# Side-chain replacements in a minibinder against an ESX-1 secretion-associated protein

The target is an ESX-1 secretion-associated protein from Mycobacterium.

Target sequence: MATQEDLDDALQSLSTRIAALESSQGELSTMAEAIRAFGDTQRMLADVLRHYGTAMRDTAEDTNQRIRALEASTAELKTLLAQKLGS

Starting binder: SPALVKAIKKLIKWIRKLPRLVDAMDSPEDPEESDRELLSVLRKLAEILEELVDALEDIDDDSPLADVRDILIEMFRSGKKFVEIVIKQFEASQ

The predicted pose of the binder on its target:
């Protein structure tokens, strides 16, 4: 019971954990790509508001302040995700 | 999470439509068609951001994203609100 069956169980457990680690890296990498693309989108949307914003200057300035806060949060999140990949 | 990966791929696909539309705003060949196209993409992006939030709410506790789930949800919700603000300003300018 203890020697061969235990080894087979351990090898199966290790194989399962290795597959989970590989899947985890793929999922984190895909999310990091999405966060970068999302940040690019926020910058482009600010440009849209500025283009149409002559009558809406105060709204555009408030929105720009919110975008800066969001970009800072996005950069922080990107750093945290990079740390988890390194961990 | 297949739903999360699917929503992320949609987001990237639809984001890729924006650079041409934003560039065209300065000298559009057909201003009405350009505006309709941009508005359509913005509405789709708002839908996709809601799909991302829903998918993030459903991830397993053992997901590699579980520790950052709430931060991601807040980020995409804020982005959806921003897209909605852009849509409202666009519609007000019609």
């Amino acid at each position: 019971m203890a020697t061969q069956e235990d080894l087979d169980d351990a090898l199966q457990s290790l194989s399962t954990r290795i597959a989970a680690l590989e899947s985890s890296q793929g999922e984190l990498s895909t999310m990091a790509e999405a966060i970068r693309a999302f940040g690019d989108t926020q910058r482009m949307l600010a440009d849209v508001l500025r283009h149409y914003g002559t009558a809406m200057r105060d709204t555009a300035e408030d929105t720009n302040q919110r975008i800066r806060a969001l970009e800072a949060s996005t950069a922080e999140l990107k750093t945290l995700l990079a740390q988890k990949l390194g961990s | 999470s297949p739903a999360l990966v699917k929503a992320i791929k949609k987001l990237i696909k639809w984001i890729r439509k924006l650079p041409r539309l934003v560039d065209a705003m300065d000298s559009p060949e057909d201003p009405e068609e350009s505006d309709r196209e941009l508005l359509s993409v913005l509405r789709k992006l708002a839908e996709i951001l809601e799909e991302l939030v829903d998918a993030l709410e459903d991830i397993d506790d053992d997901s590699p994203l579980a520790d950052v789930r709430d931060i991601l949800i807040e980020m995409f919700r804020s982005g959806k609100k921003f897209v909605e603000i852009v849509i409202k300003q666009f519609e007000a300018s019609q």

All structures and binding outcomes here are computed, not measured.

## Trial 1

Binder Val83, in helix 3, grazes target Leu45. Does the replacement Val83Pro change the binder's hold?

Prediction: Yes, it loses hold, and the starting design remains the incumbent. No reliable complex emerges, probably because proline disrupts the helix.

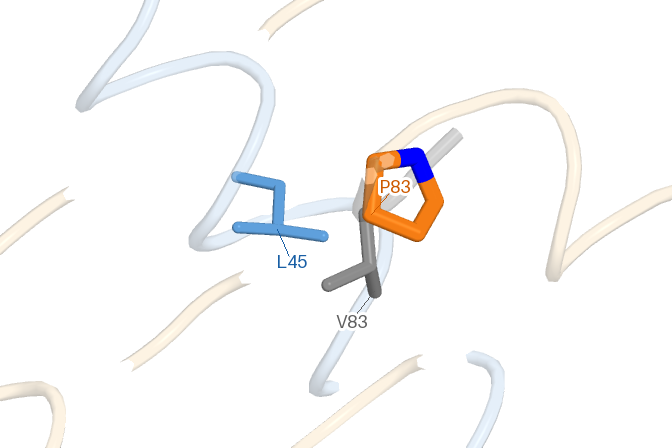
Val83Pro beside target Leu45, with the old side chain gray, the new orange and the target's residues blue. Only one of the repeated predictions is pictured each time, with dashes for its possible hydrogen bonds; a bond that most other predictions lack is treated as absent in the text.

## Trial 2

Binder Leu11, in helix 1, brushes target Ala34; Phe90, in helix 3, meets target Tyr52. Would you expect Leu11Phe and Phe90Ile to loosen the hold?

Prediction: No, they tighten it greatly and are carried forward. Phe11 reaches target Phe38, while Ile90 contacts target Val48 and Tyr52. Either gain in hydrophobic packing could be responsible.

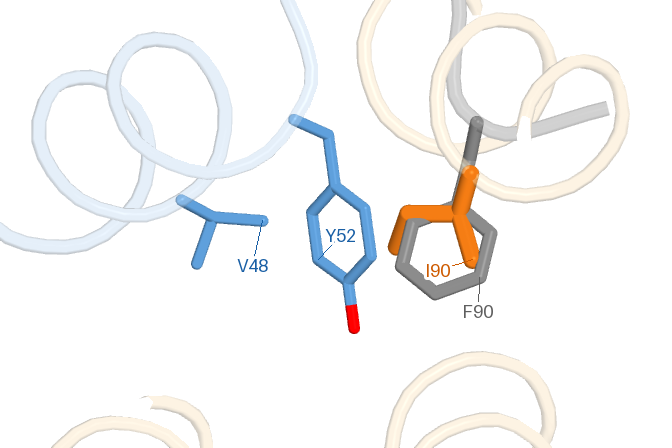
Phe90Ile with target Val48 and Tyr52.

## Trial 3

In binder helix 1, Leu4 touches target Met31, and Val22 touches target Met44 and Val48. Do Leu4Asp and Val22Ala leave affinity intact?

Prediction: No, affinity drops sharply, with no dependable binding arrangement. A charge beside methionine and a shortened side chain may both weaken nonpolar packing.

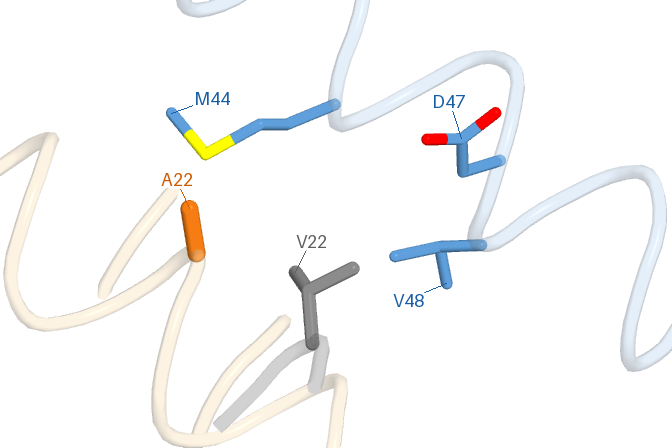
Val22Ala, overlaid on the incumbent's pose, with target Met44, Asp47 and Val48.

## Trial 4

Binder Ile15 contacts target Ala37 and Thr41; Leu72, target Met31, Ile35 and Leu77; and Val86, target Leu45 and Val48. If we swap in Ile15Val, Leu72Tyr and Val86Phe, does the hold change?

Prediction: Yes, it weakens greatly. The binder cannot be placed reliably, perhaps because the new rings crowd its third helix against the target.

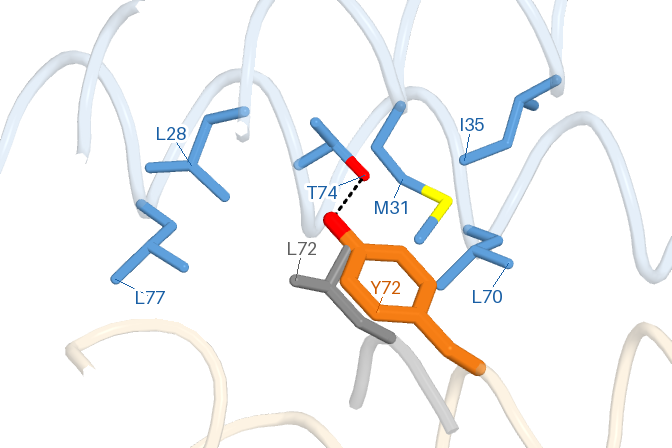
Leu72Tyr amid target residues including Met31, Ile35 and Leu77.

## Trial 5

Binder Ile15, in helix 1, still rests against target Ala37 and Thr41. Would Ile15Ala loosen the hold?

Prediction: No, it tightens it, giving a new incumbent. Ala15 only skims target Thr41 and Met44, but binder Phe11 gains target Ala37 and binder Val83 gains target Leu45. A smaller side chain may let the helices settle together.

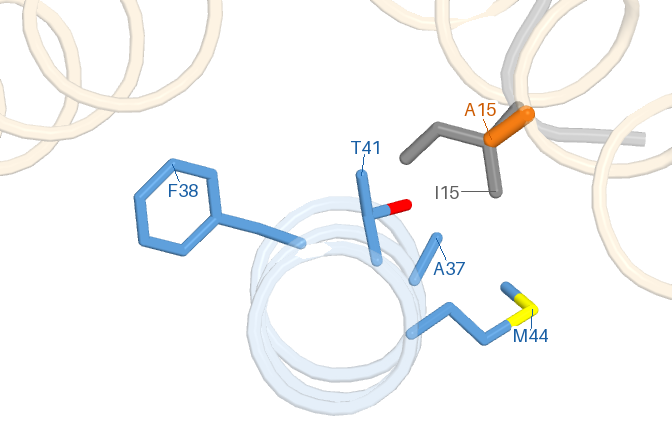
Ile15Ala with target Ala37, Phe38, Thr41 and Met44.

## Trial 6

Binder Phe11 meets target Ala37 and Phe38, and loop residue Leu65 covers target Glu27, Leu28 and Met31. Do Phe11Tyr and Leu65Phe preserve affinity?

Prediction: Yes, affinity is about the same, and the incumbent stays. Both keep their partners, suggesting room for these rings.

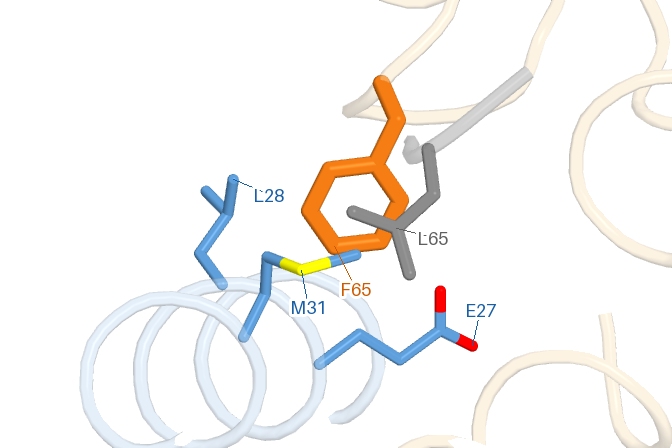
Leu65Phe with target Glu27, Leu28 and Met31.

## Trial 7

Binder Met25 touches target Asp47, Val48 and His51; Val83, target Leu45; and Val86, target Leu45 and Val48. Do Met25Trp, Val83Trp and Val86Met alter the hold?

Prediction: Yes, it becomes much weaker. Trp83 adds contacts, including a hydrogen bond to target Gln42, but binder Asp26 and Asp35 lose theirs to target His51 and Tyr52. The extra bulk may displace that end of the binder.

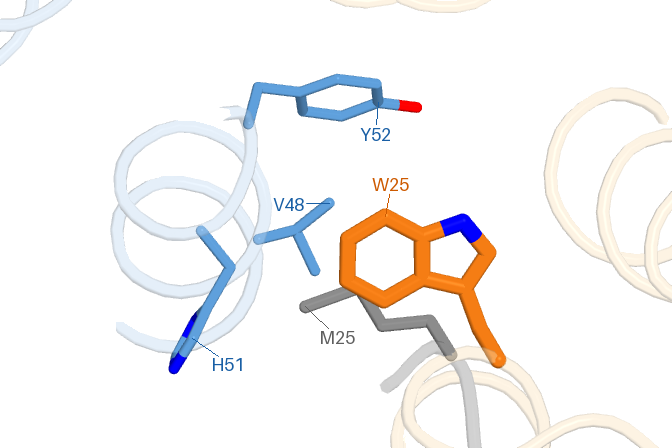
Met25Trp, with the incumbent overlaid, near target Val48, His51 and Tyr52.

## Trial 8

Binder Ala15 skims target Thr41 and Met44, Asp26 hydrogen-bonds to target His51, and Leu56 grazes target Met31. Should Ala15Leu, Asp26Met and Leu56Ser loosen the hold?

Prediction: Yes, severely. Leu15 contacts target Ala37 and Thr41, Met26 loses the hydrogen bond, and Ser56 has no stable target partner. Renewed bulk at 15 and the missing bond are plausible causes.

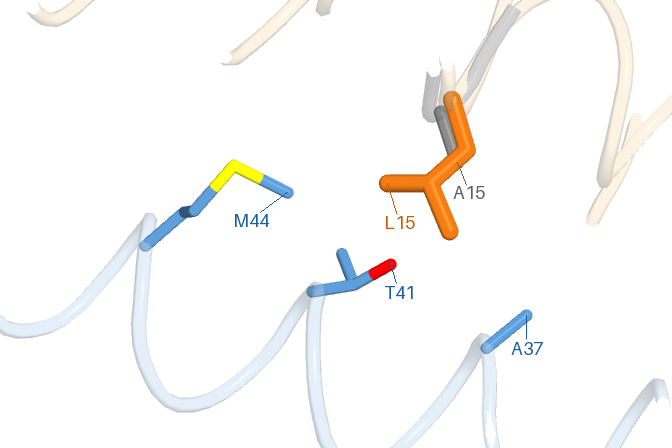
Ala15Leu with target Ala37, Thr41 and Met44.

## Trial 9

Binder Pro64 lies against target Ser24, Glu27 and Leu28; Ile90, target Val48 and Tyr52; and Ser93, target Tyr52. Does affinity survive Pro64Tyr, Ile90Tyr and Ser93Tyr?

Prediction: No, it falls steeply. Tyr64 keeps only target Leu28. Tyr93 contacts target Tyr52 and Met56, but Tyr90 hardly reaches that tyrosine and binder Asp35 loses its bond to it, suggesting crowding.

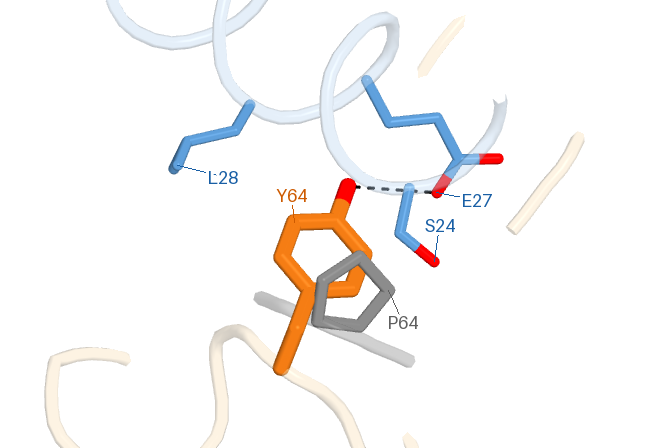
Pro64Tyr with target Ser24, Glu27 and Leu28.

## Trial 10

Binder Ser1 makes a backbone hydrogen bond to target Glu27, and Gly79, in helix 3, brushes target Phe38 and Gln42. With Ser1Asn and Gly79Ala, is the hold any different?

Prediction: Yes, it is far weaker. Asn1 keeps the bond and Ala79 meets target Phe38, while binder Leu49 loses that ring and binder Leu65 loses target Glu27. These shifts hardly explain so large a drop.

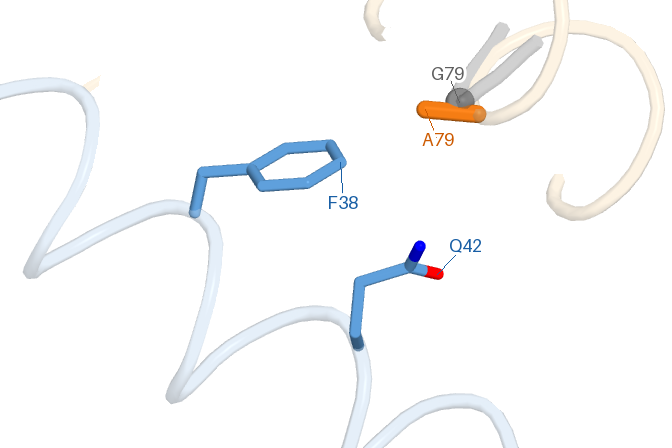
Gly79Ala with target Phe38 and Gln42.

## Trial 11

Binder Ile8 contacts target Thr30, Met31 and Ala34. Gly79 brushes target Phe38 and Gln42, and Ala92 grazes target Met56. Would you expect Ile8Ala, Gly79Gln and Ala92Met to loosen the hold?

Prediction: No, they tighten it, and all join the incumbent. Ala8 and Met92 make only light contact. Gln79 spans target Phe38, Thr41, Gln42 and Leu45, hydrogen-bonding to Gln42 and the Phe38 backbone. That network may help, though its effect is not isolated.

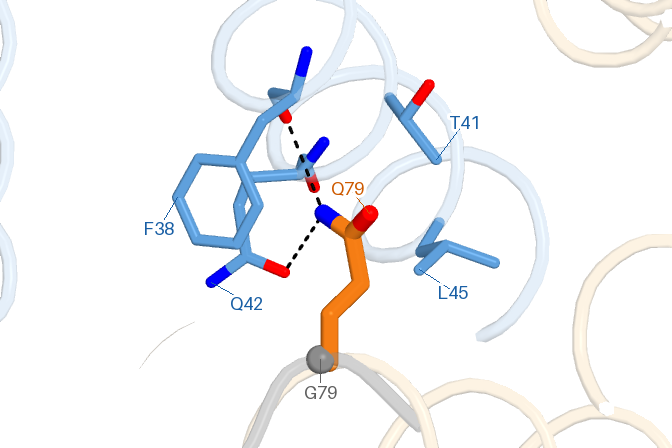
Gly79Gln, with the previous binder overlaid, near target Phe38, Thr41, Gln42 and Leu45.

## Trial 12

Binder Phe11 covers target Ala34, Ala37 and Phe38, Val86 meets target Leu45 and Val48, and Ser93 skims target Tyr52. Do Phe11Met, Val86Lys and Ser93Val leave affinity intact?

Prediction: No, it drops sharply. Met11 loses target Ala37, Lys86 shifts to target Leu49, and Val93 meets target Met56. Lysine's charge probably suits this hydrophobic patch poorly.

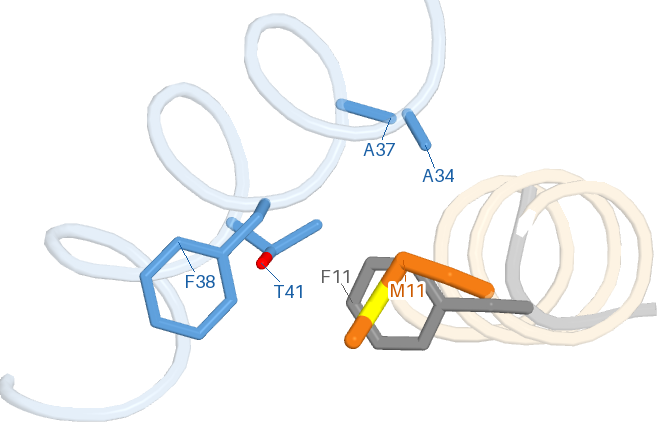
Phe11Met with target Ala34, Ala37, Phe38 and Thr41.

## Trial 13

Binder Gln79 hydrogen-bonds to target Phe38 and Gln42, and Ile90 touches target Val48 and Tyr52. If we swap in Gln79Val and Ile90Leu, does the hold change?

Prediction: Yes, it weakens greatly. Val79 touches both partners without those bonds, and Leu90 loses target Val48. Polarity and shape may both matter.

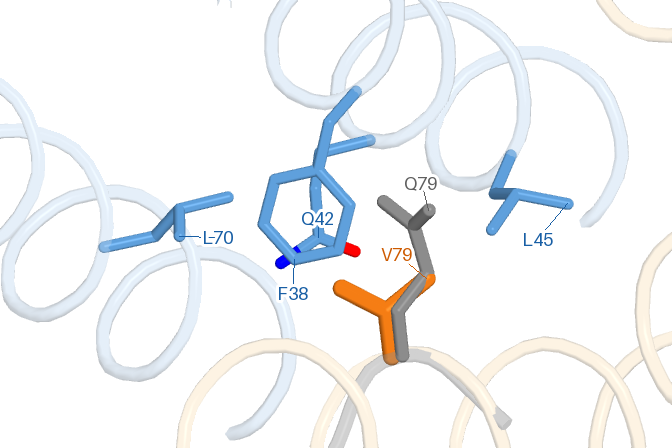
Gln79Val, with the incumbent overlaid, near target Phe38, Gln42 and Leu45.

## Trial 14

Near the binder's C-terminus, Gln89 contacts target Leu49 and Tyr52, and Ser93 skims target Tyr52. Would Gln89Glu and Ser93Glu loosen the hold?

Prediction: No, it is essentially unchanged, and the incumbent stays. Glu89 keeps target Leu49, while Glu93 meets target Tyr52. Their charges can probably stay in water at this edge.

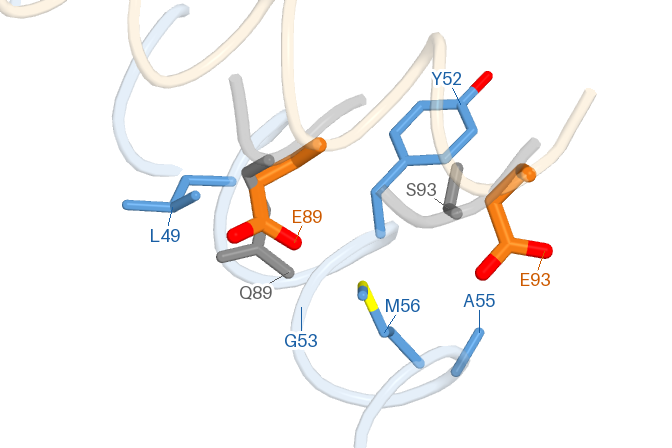
Gln89Glu and Ser93Glu near target Leu49, Tyr52 and Met56.

## Trial 15

Binder Leu65 covers target Glu27, Leu28 and Met31; Phe76, target Met31 and Phe38; and Phe82, target Gln42, Leu45 and Ala46. Do Leu65Glu, Phe76Ile and Phe82Leu preserve affinity?

Prediction: No, affinity drops. Glu65 disengages, possibly repelled by target Glu27. The smaller Ile76 and Leu82 retain only target Phe38 and Leu45, respectively.

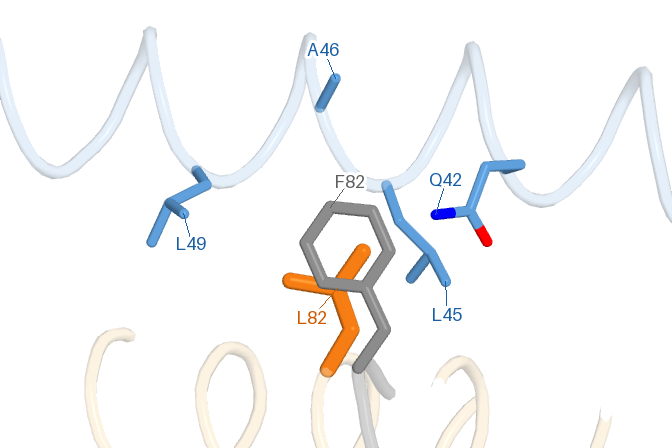
Phe82Leu with target Gln42, Leu45, Ala46 and Leu49.

## Trial 16

Binder Asp26, in a loop, hydrogen-bonds to target His51, and Met75 touches target Phe38. Does the binder hold differently with Asp26Tyr and Met75Phe?

Prediction: Yes, far more weakly. Phe75 adds target Ile35, Ser73, Thr74 and Leu77, but Tyr26 loses the histidine bond and binder Gln79 loses its bond to the target backbone. The extra packing apparently cannot compensate.

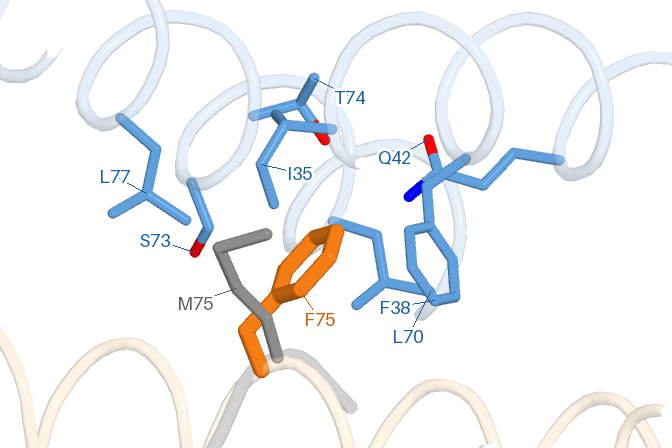
Met75Phe, with the incumbent overlaid, near target Ile35, Phe38, Ser73, Thr74 and Leu77.

## Trial 17

Binder Leu65 covers target Glu27, Leu28 and Met31, while Gln79 bonds to target Phe38 and Gln42. Should Leu65Glu and Gln79Gly loosen the hold?

Prediction: Yes, it loosens. Glu65 again finds no lasting partner, and glycine has no side chain to make those bonds. Either loss could account for the decline.

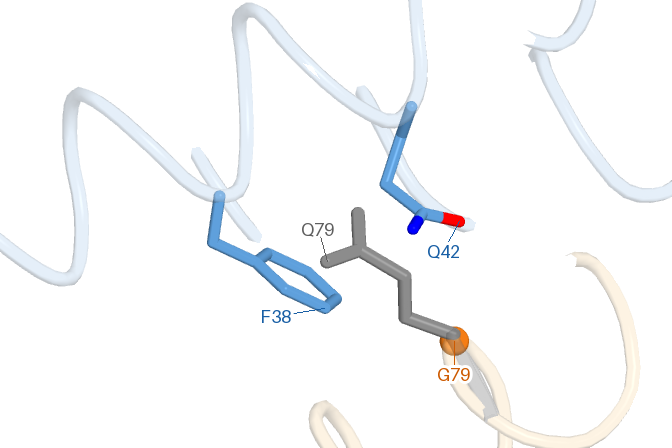
Gln79Gly, with the incumbent overlaid, near target Phe38 and Gln42.

## Trial 18

Binder Arg16, in helix 1, forms a salt bridge with target Glu33. Does Arg16Lys leave affinity intact?

Prediction: Yes, it is about the same, and the incumbent stays. Lys16 keeps the bridge, so either positive residue seems to serve.

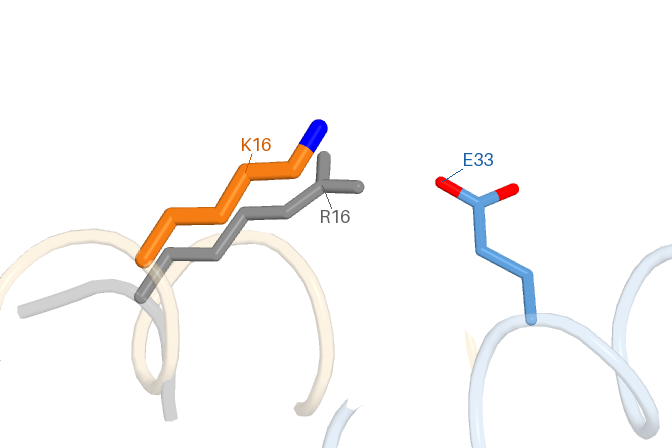
Arg16Lys with target Glu33.

## What this target wants

The best design comes from trial 11 and carries Ile8Ala, Leu11Phe, Ile15Ala, Gly79Gln, Phe90Ile and Ala92Met. It is predicted to bind far better than the start, with a confidently modelled interface.

Final binder: SPALVKAAKKFIKWARKLPRLVDAMDSPEDPEESDRELLSVLRKLAEILEELVDALEDIDDDSPLADVRDILIEMFRSQKKFVEIVIKQIEMSQ

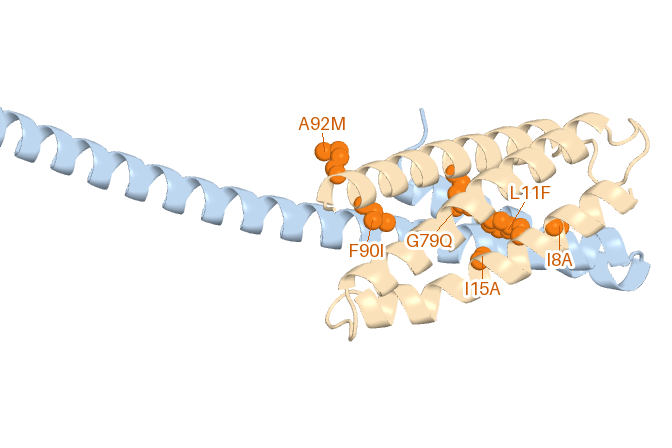
The final complex, with the target pale blue, the binder pale orange and side chains that differ from the start as orange spheres.

The predictions favor a largely hydrophobic binder face. Leu65, Leu72 and Phe76 cover target Met31, an aromatic ring at 11 meets target Phe38, and Phe82, Val83, Val86 and Ile90 line the target from Leu45 to Tyr52. Alanine is preferred to isoleucine at binder position 15, the only gain traced to a single replacement.

They also favor keeping hydrogen bonds from binder Gln79 to target Phe38 and Gln42, Asp26 to target His51, and Asp35 to target Tyr52. The binder tolerates lysine at 16 and glutamates at 89 and 93.

The predictions disfavor proline at binder position 83. Less certainly, since these replacements come in combinations, they argue against charges at 4, 65 and 86, and against bulky side chains that add contact at the expense of hydrogen bonds.